The target is a bacterial cytochrome.

Target sequence: MGAGDAARPQDIDLARALGAAVANEGWVLLSGGRDAGIMDAVNQGAHAAGGLTIGVLPTADTSHLSEAVDVAIVTGMGSARNAINVLSSDVVIACGRGGAGTASEIALALKSKKPVILLNDSEDSRRYFSGIGGARVSAAETVEQAIALARGLLAAR

Starting binder sequence: QDKEEFEFGGFEIKLKGSGDRYLEYKVKIRDEDGDWYELTVYVRKDDDSDLDERLRLAGFVLAAISAFFRNDDDDDDVDVFVVVVLLRLR

Co-folded model of the target and the binder:
Amino acid sequence: MGAGDAARPQDIDLARALGAAVANEGWVLLSGGRDAGIMDAVNQGAHAAGGLTIGVLPTADTSHLSEAVDVAIVTGMGSARNAINVLSSDVVIACGRGGAGTASEIALALKSKKPVILLNDSEDSRRYFSGIGGARVSAAETVEQAIALARGLLAAR
Amino acid sequence: QDKEEFEFGGFEIKLKGSGDRYLEYKVKIRDEDGDWYELTVYVRKDDDSDLDERLRLAGFVLAAISAFFRNDDDDDDVDVFVVVVLLRLR
């Protein structure tokens, strides 16, 4: 996750464009499903483009569910739900600059041997995660680049 | 219950209700200690939706949850927030 309610406008726009691009590829978007910041934007972008969205929520209710989520799985698992998102995914795209929570999810994805694309992340973050993830980590500056990388990674599986 | 047959070990899924926008399903997963873990799945209702496909996609995530509870060797604590995760299901 990028920044929640305090996300930068350009990160919000990037996330919305990413969601739409995922939908246009015919891929399913999986997220934490909450109605805040980057998470809501990516779901809204995918939904507006006619894509299918799945949200795995950490709470026991839907009080923060993004309205753009088609299938909501309400787990009550707290932060452990992020392991479920990673295990269910084929490719992980980390959108924008995130804090400790985003860094932890990237590390979890690498530990789970999932390919990770860092979209518009800092140079320090790219250097760090490439060092520990090697070939599993790719970097992109645009949605188009991220989609091209993801397509290649899915084809190589 | 008659619409929600999934091929997972140790879980049950039952339709519990229908709200304005979502069908509500209750899922029970039995852990290795014999205790039940309960969660709820909401599937959006709309005219163009394929309920079977949406339930099958929910099933992929439920399988990951079931595998998570069965794998004692991967008992890692992770304090994380949301990452955009790309999932391709066909």

All structures and binding effects described here were predicted by computation, and none was measured.

## Candidate 1: R54E and R90N

The binder's helical R54 lay against target L52, D70 and V71, while its terminal R90 had no consistent partner. With both replaced, the modelled interface deteriorated, and no reliable binding arrangement emerged. Glutamate beside the target's acidic D70 may have been repelled, although R90N could also have contributed.

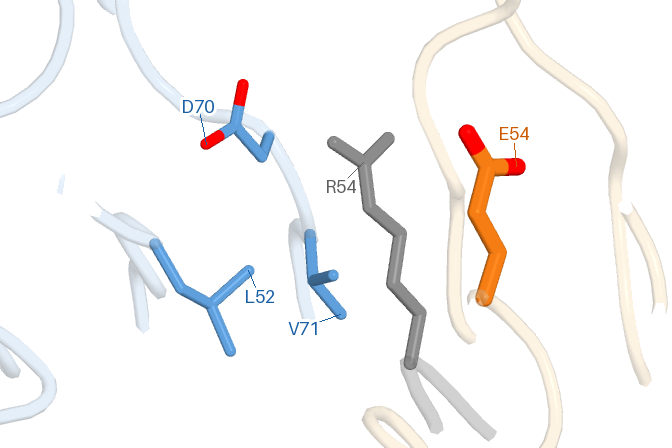
R54E near target L52, D70 and V71, with the old side chain in gray, the new one in orange and target residues in blue. Here and below, any dashes link polar atoms that lie close in one sampled model; the description keeps to bonds found in a majority of the models.

## Candidate 2: L86W

Binder L86, in the last strand, touched target V22, W27, V91 and I93 and made backbone hydrogen bonds with D90 and V91. Tryptophan was predicted to be tolerated, with no clear gain, so the baseline stayed. It reached target V28 and L29 but gave up V22 and the V91 hydrogen bond, and nearby binder residues lost packing. The larger ring apparently traded some contacts for others.

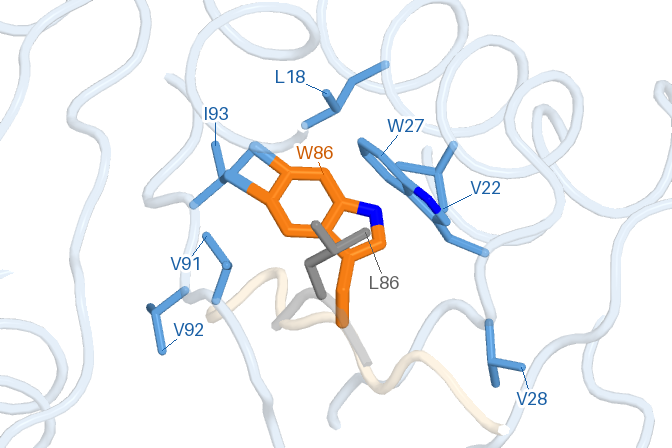
L86W among target L18, V22, W27, V28, V91, V92 and I93.

## Candidate 3: D75V

Binder D75 sat in a loop without lasting contact with the target. The valine variant outperformed the start in silico and became the baseline. V75 only grazed target L87, but the binder repositioned, with its F81 leaving target G101 for W27 and L154. Removing a charge near a hydrophobic surface may have helped, though so light a contact hardly explains the gain.

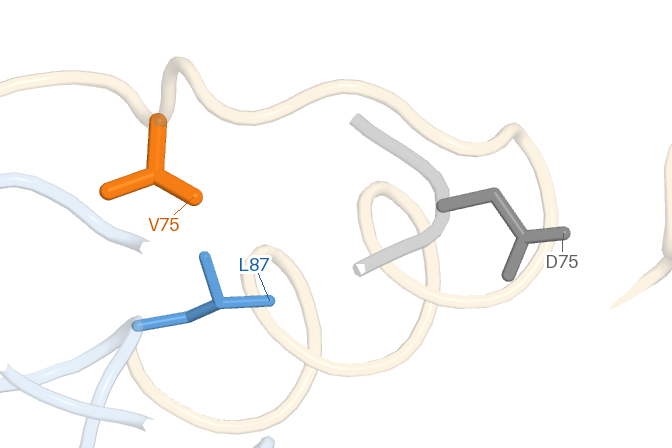
D75V beside target L87, with the old binder overlaid on the new pose.

## Candidate 4: V61A and F68Q

Both edits fell in the binder's helix, where V61 touched target I54 and I73, and F68 rested on M77, A83 and I84. Predicted affinity fell sharply. Neither replacement kept a steady contact, and the pose moved. Alanine is short and glutamine polar, so together they probably stripped the helix of useful hydrophobic packing.

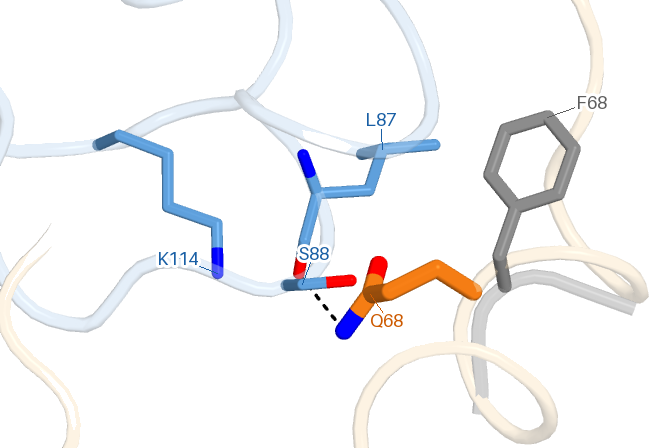
F68Q with target L87, S88 and K114, with the old binder overlaid on the new pose.

## Candidate 5: F81Y and R90K

Binder F81 contacted target W27 and L154 and shared a backbone hydrogen bond with V28, while binder R90 remained unengaged. This candidate was a poorer predicted binder than the baseline. Tyrosine kept those contacts and added target D90, but the lysine came close to target R8. Repulsion between these positive charges is a plausible cause, though neither edit was tried alone.

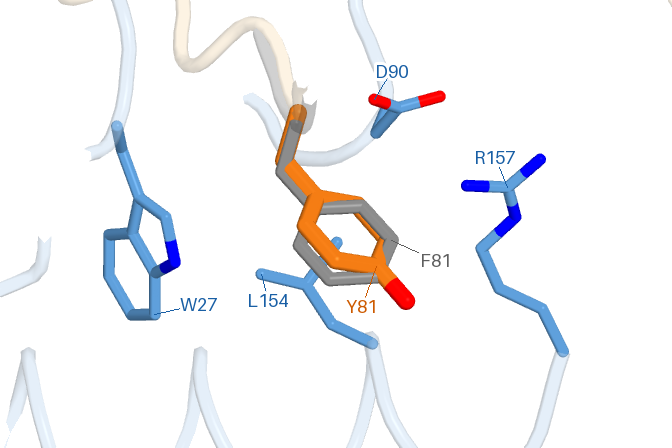
F81Y beside target W27, D90, L154 and R157.

## Candidate 6: R54M and I65M

In the baseline, binder R54 formed a salt bridge with target D70 besides touching L52 and V71, and binder I65 leaned on target I84. The two methionines were predicted to be severely damaging, leaving no dependable pose. Methionine can mimic arginine's hydrocarbon stem but not its charge. Replacing rigid, branched isoleucine may also have loosened the helix's fit.

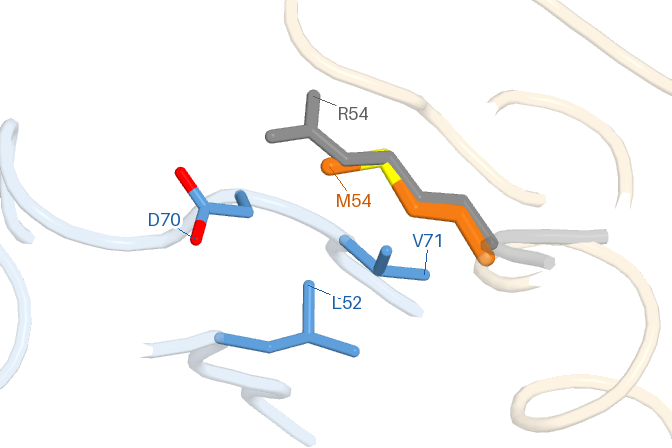
R54M near target L52, D70 and V71.

## Candidate 7: R44L and V75W

Binder R44, in a strand, hydrogen-bonded to the backbone of target E67 and V69 and formed a salt bridge with D70. Binder V75 merely brushed target L87. The pair underperformed in silico. In a shifted pose, W75 reached target A83 and L108, while L44 kept only its packing and backbone bond with D70. The added hydrophobic contact seemingly could not repay the loss of arginine's polar network.

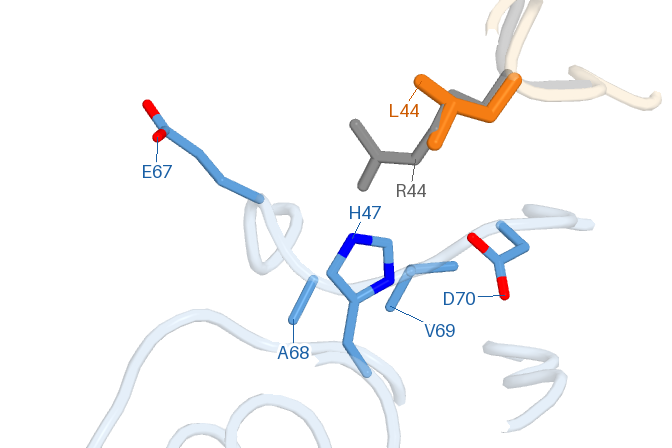
R44L beside target H47, E67, A68, V69 and D70.

## Candidate 8: R54E, L62V and D73E

Binder R54 paired with target D70, whereas binder L62 and D73 lightly touched target I73 and L87, respectively. The modelled interface deteriorated badly, and the binder could not be placed with confidence. All three candidates lacking R54 had now lost their pose. This suggested a need for arginine there, although each carried other edits.

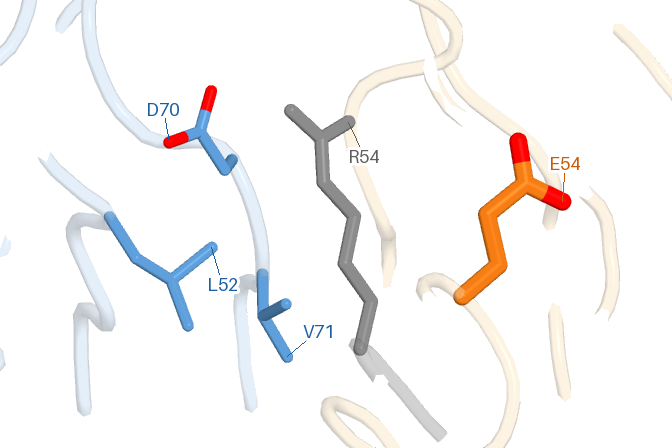
R54E near target L52, D70 and V71, with the variant overlaid on the earlier design's pose.

## Candidate 9: F81D

This edit removed the binder's ring from target W27 and L154, where the residue also bonded to the backbone of V28. Predicted affinity was essentially unchanged, and the baseline was kept. D81 instead formed a salt bridge with target R34, and binder R88 gained one with target D90. The flexible loop apparently had alternative ways to engage, making the ring dispensable.

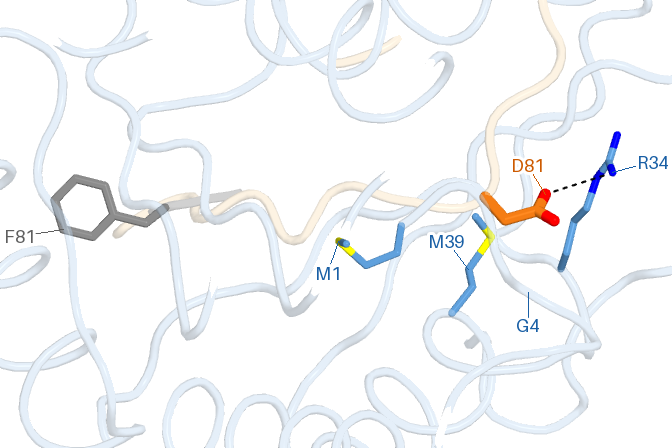
F81D with target M1, G4, R34 and M39, with the old binder overlaid on the new pose.

## Candidate 10: A58E

The binder's small helical A58 made only glancing contact with target V71 and I73. Glutamate gave a far poorer predicted binder, with no credible pose. As a lone edit, this one was easier to interpret: a longer, charged side chain probably could not fit against that hydrophobic strand. A lightly contacting residue can matter because it takes up little room.

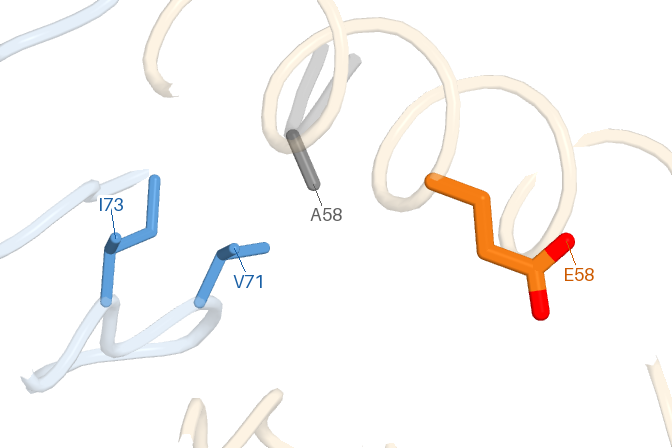
A58E facing target V71 and I73, with the variant overlaid on the earlier design's pose.

## Candidate 11: D77L, F81N and V82E

In the binder's loop, D77 formed a salt bridge with target R157, F81 lay on W27 and L154, and V82 touched S89 and hydrogen-bonded to D90. The combination was predicted to be advantageous, and all three edits entered the baseline. In the new pose, L77 and E82 only skimmed target D90 and V28, respectively, N81 had no stable partner, and binder L89 gained target C95. These contacts do not explain the improvement, though a more polar loop may have let the following strand settle differently.

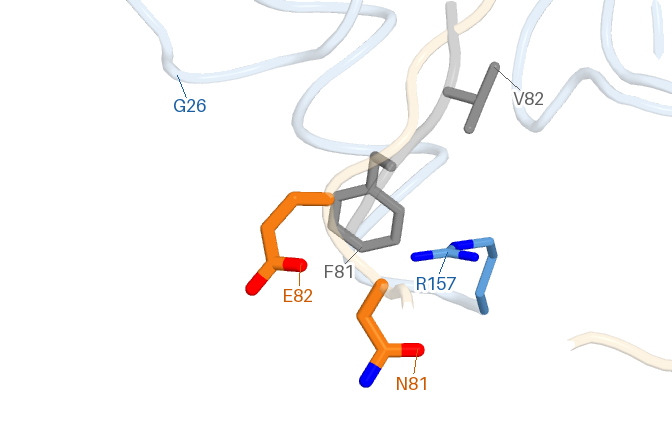
V82E and F81N with target G26 and R157, with the old binder overlaid on the new pose.

## Candidate 12: L39E, R44D and L86V

Binder R44 held its network with target E67, V69 and D70. Binder L39 lightly touched target I73, V74 and T75, as did binder L86 with L30, S31, V91 and I93. Predicted affinity dropped steeply, and no trustworthy pose remained. Aspartate facing target D70 was a likely culprit, consistent with candidate 7, but a charge at 39 or a shorter side chain at 86 could also have hurt.

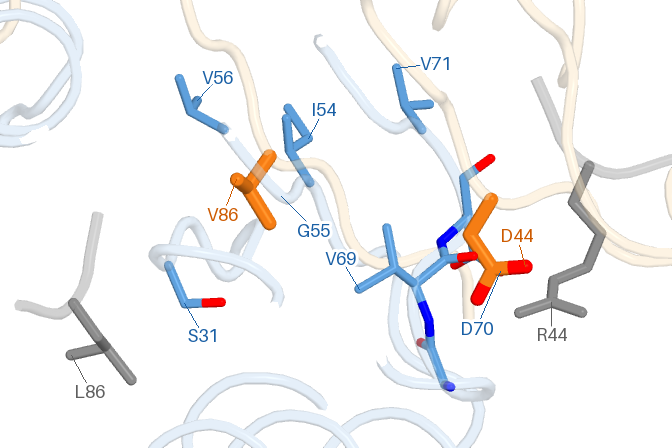
L86V and R44D with target S31, I54, V56 and A68 to V71, with the variant overlaid on the earlier design's pose.

## Candidate 13: V84Y and R88L

In the binder's last strand, V84 had faint contact with target V28, L30 and D90, and R88 with I93 and E105. The modelled interface improved, and both edits were carried into the baseline. Y84 packed against target V28 and L30, making backbone hydrogen bonds with D90 and V91. L88 nestled among target V92, A94, E105 and I106, with backbone bonds to I93 and C95. Together they probably seated the strand more firmly, since this largely nonpolar surface should suit a ring and a leucine.

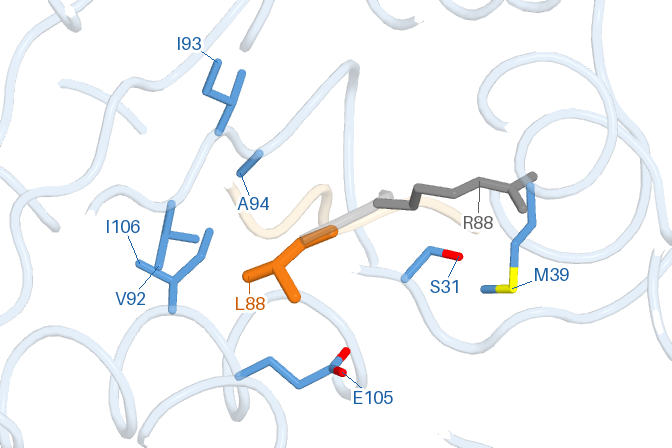
R88L among target S31, M39, V92, I93, A94, E105 and I106.

## Candidate 14: L39I, A64G and V83D

Binder L39 grazed target I73 to T75, and A64 sat against target L87 and S88. Binder V83 now occupied the site on target W27 and L154, bonding to the backbone of V28. This candidate underperformed by a wide margin in silico. The pose shifted, I39 and G64 made only marginal contact, D83 left W27 and L154, and binder Y84 lost a backbone bond to target D90. Aspartate likely suited the hydrophobic site poorly, and glycine may have weakened the helix.

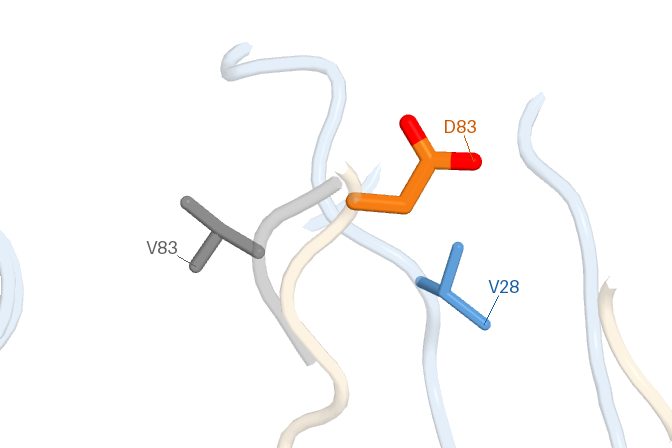
V83D beside target V28, with the old binder overlaid on the new pose.

## Candidate 15: D72N, D73K and V83I

The binder's D72 and D73 just reached target L87, and its V83 rested on target W27 and L154. The edits were predicted to be damaging, so the baseline stood. N72 and K73 still brushed L87, and I83 kept valine's contacts while adding target D90. Elsewhere, binder F68 lost target A80 and binder R54 regained its salt bridge with D70. These small changes offer no clear explanation.

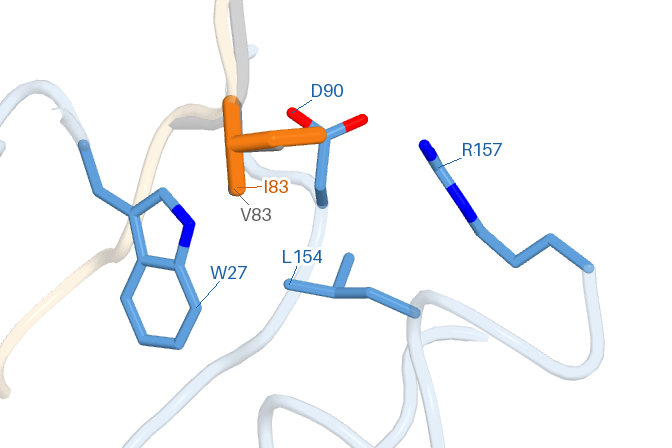
V83I beside target W27, D90, L154 and R157.

## The resulting design

Candidate 13 was the best overall, carrying D75V, D77L, F81N, V82E, V84Y and R88L. It was a far better predicted binder than the start, with a confidently modelled interface.

Final binder sequence: QDKEEFEFGGFEIKLKGSGDRYLEYKVKIRDEDGDWYELTVYVRKDDDSDLDERLRLAGFVLAAISAFFRNDDDVDLVDVNEVYVLLLLR

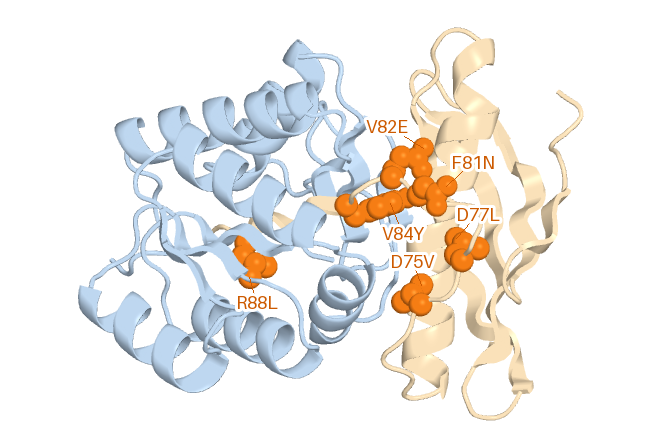
The final complex, with the target in pale blue, the binder in pale orange and side chains that differ from the start as orange spheres.

## What the target wants

The predictions favor a binder strand that pairs with target A72 and V74 through binder Y42 and T40, with arginines at binder positions 44 and 54 near the acidic D70. They also favor a hydrophobic helix face: V61 on target I73, A64 on L87 and S88, I65 on I84, and F68 across M77, A83 and I84, with a small residue at 58.

At the binder's tail, the models prefer mostly nonpolar side chains from 83 to 89, with backbone bonds to target V28, L30 and the stretch from D90 to C95. Valine at 83, tyrosine at 84 and leucine at 88 fitted well, while binder position 81 accepted polar residues.

The predictions argue against glutamate at 58, acids facing target D70, removing either arginine, and shrinking the helix's hydrophobic side chains or making them polar. Only the first of these warnings was isolated by a single edit, so the others are inferences from combinations.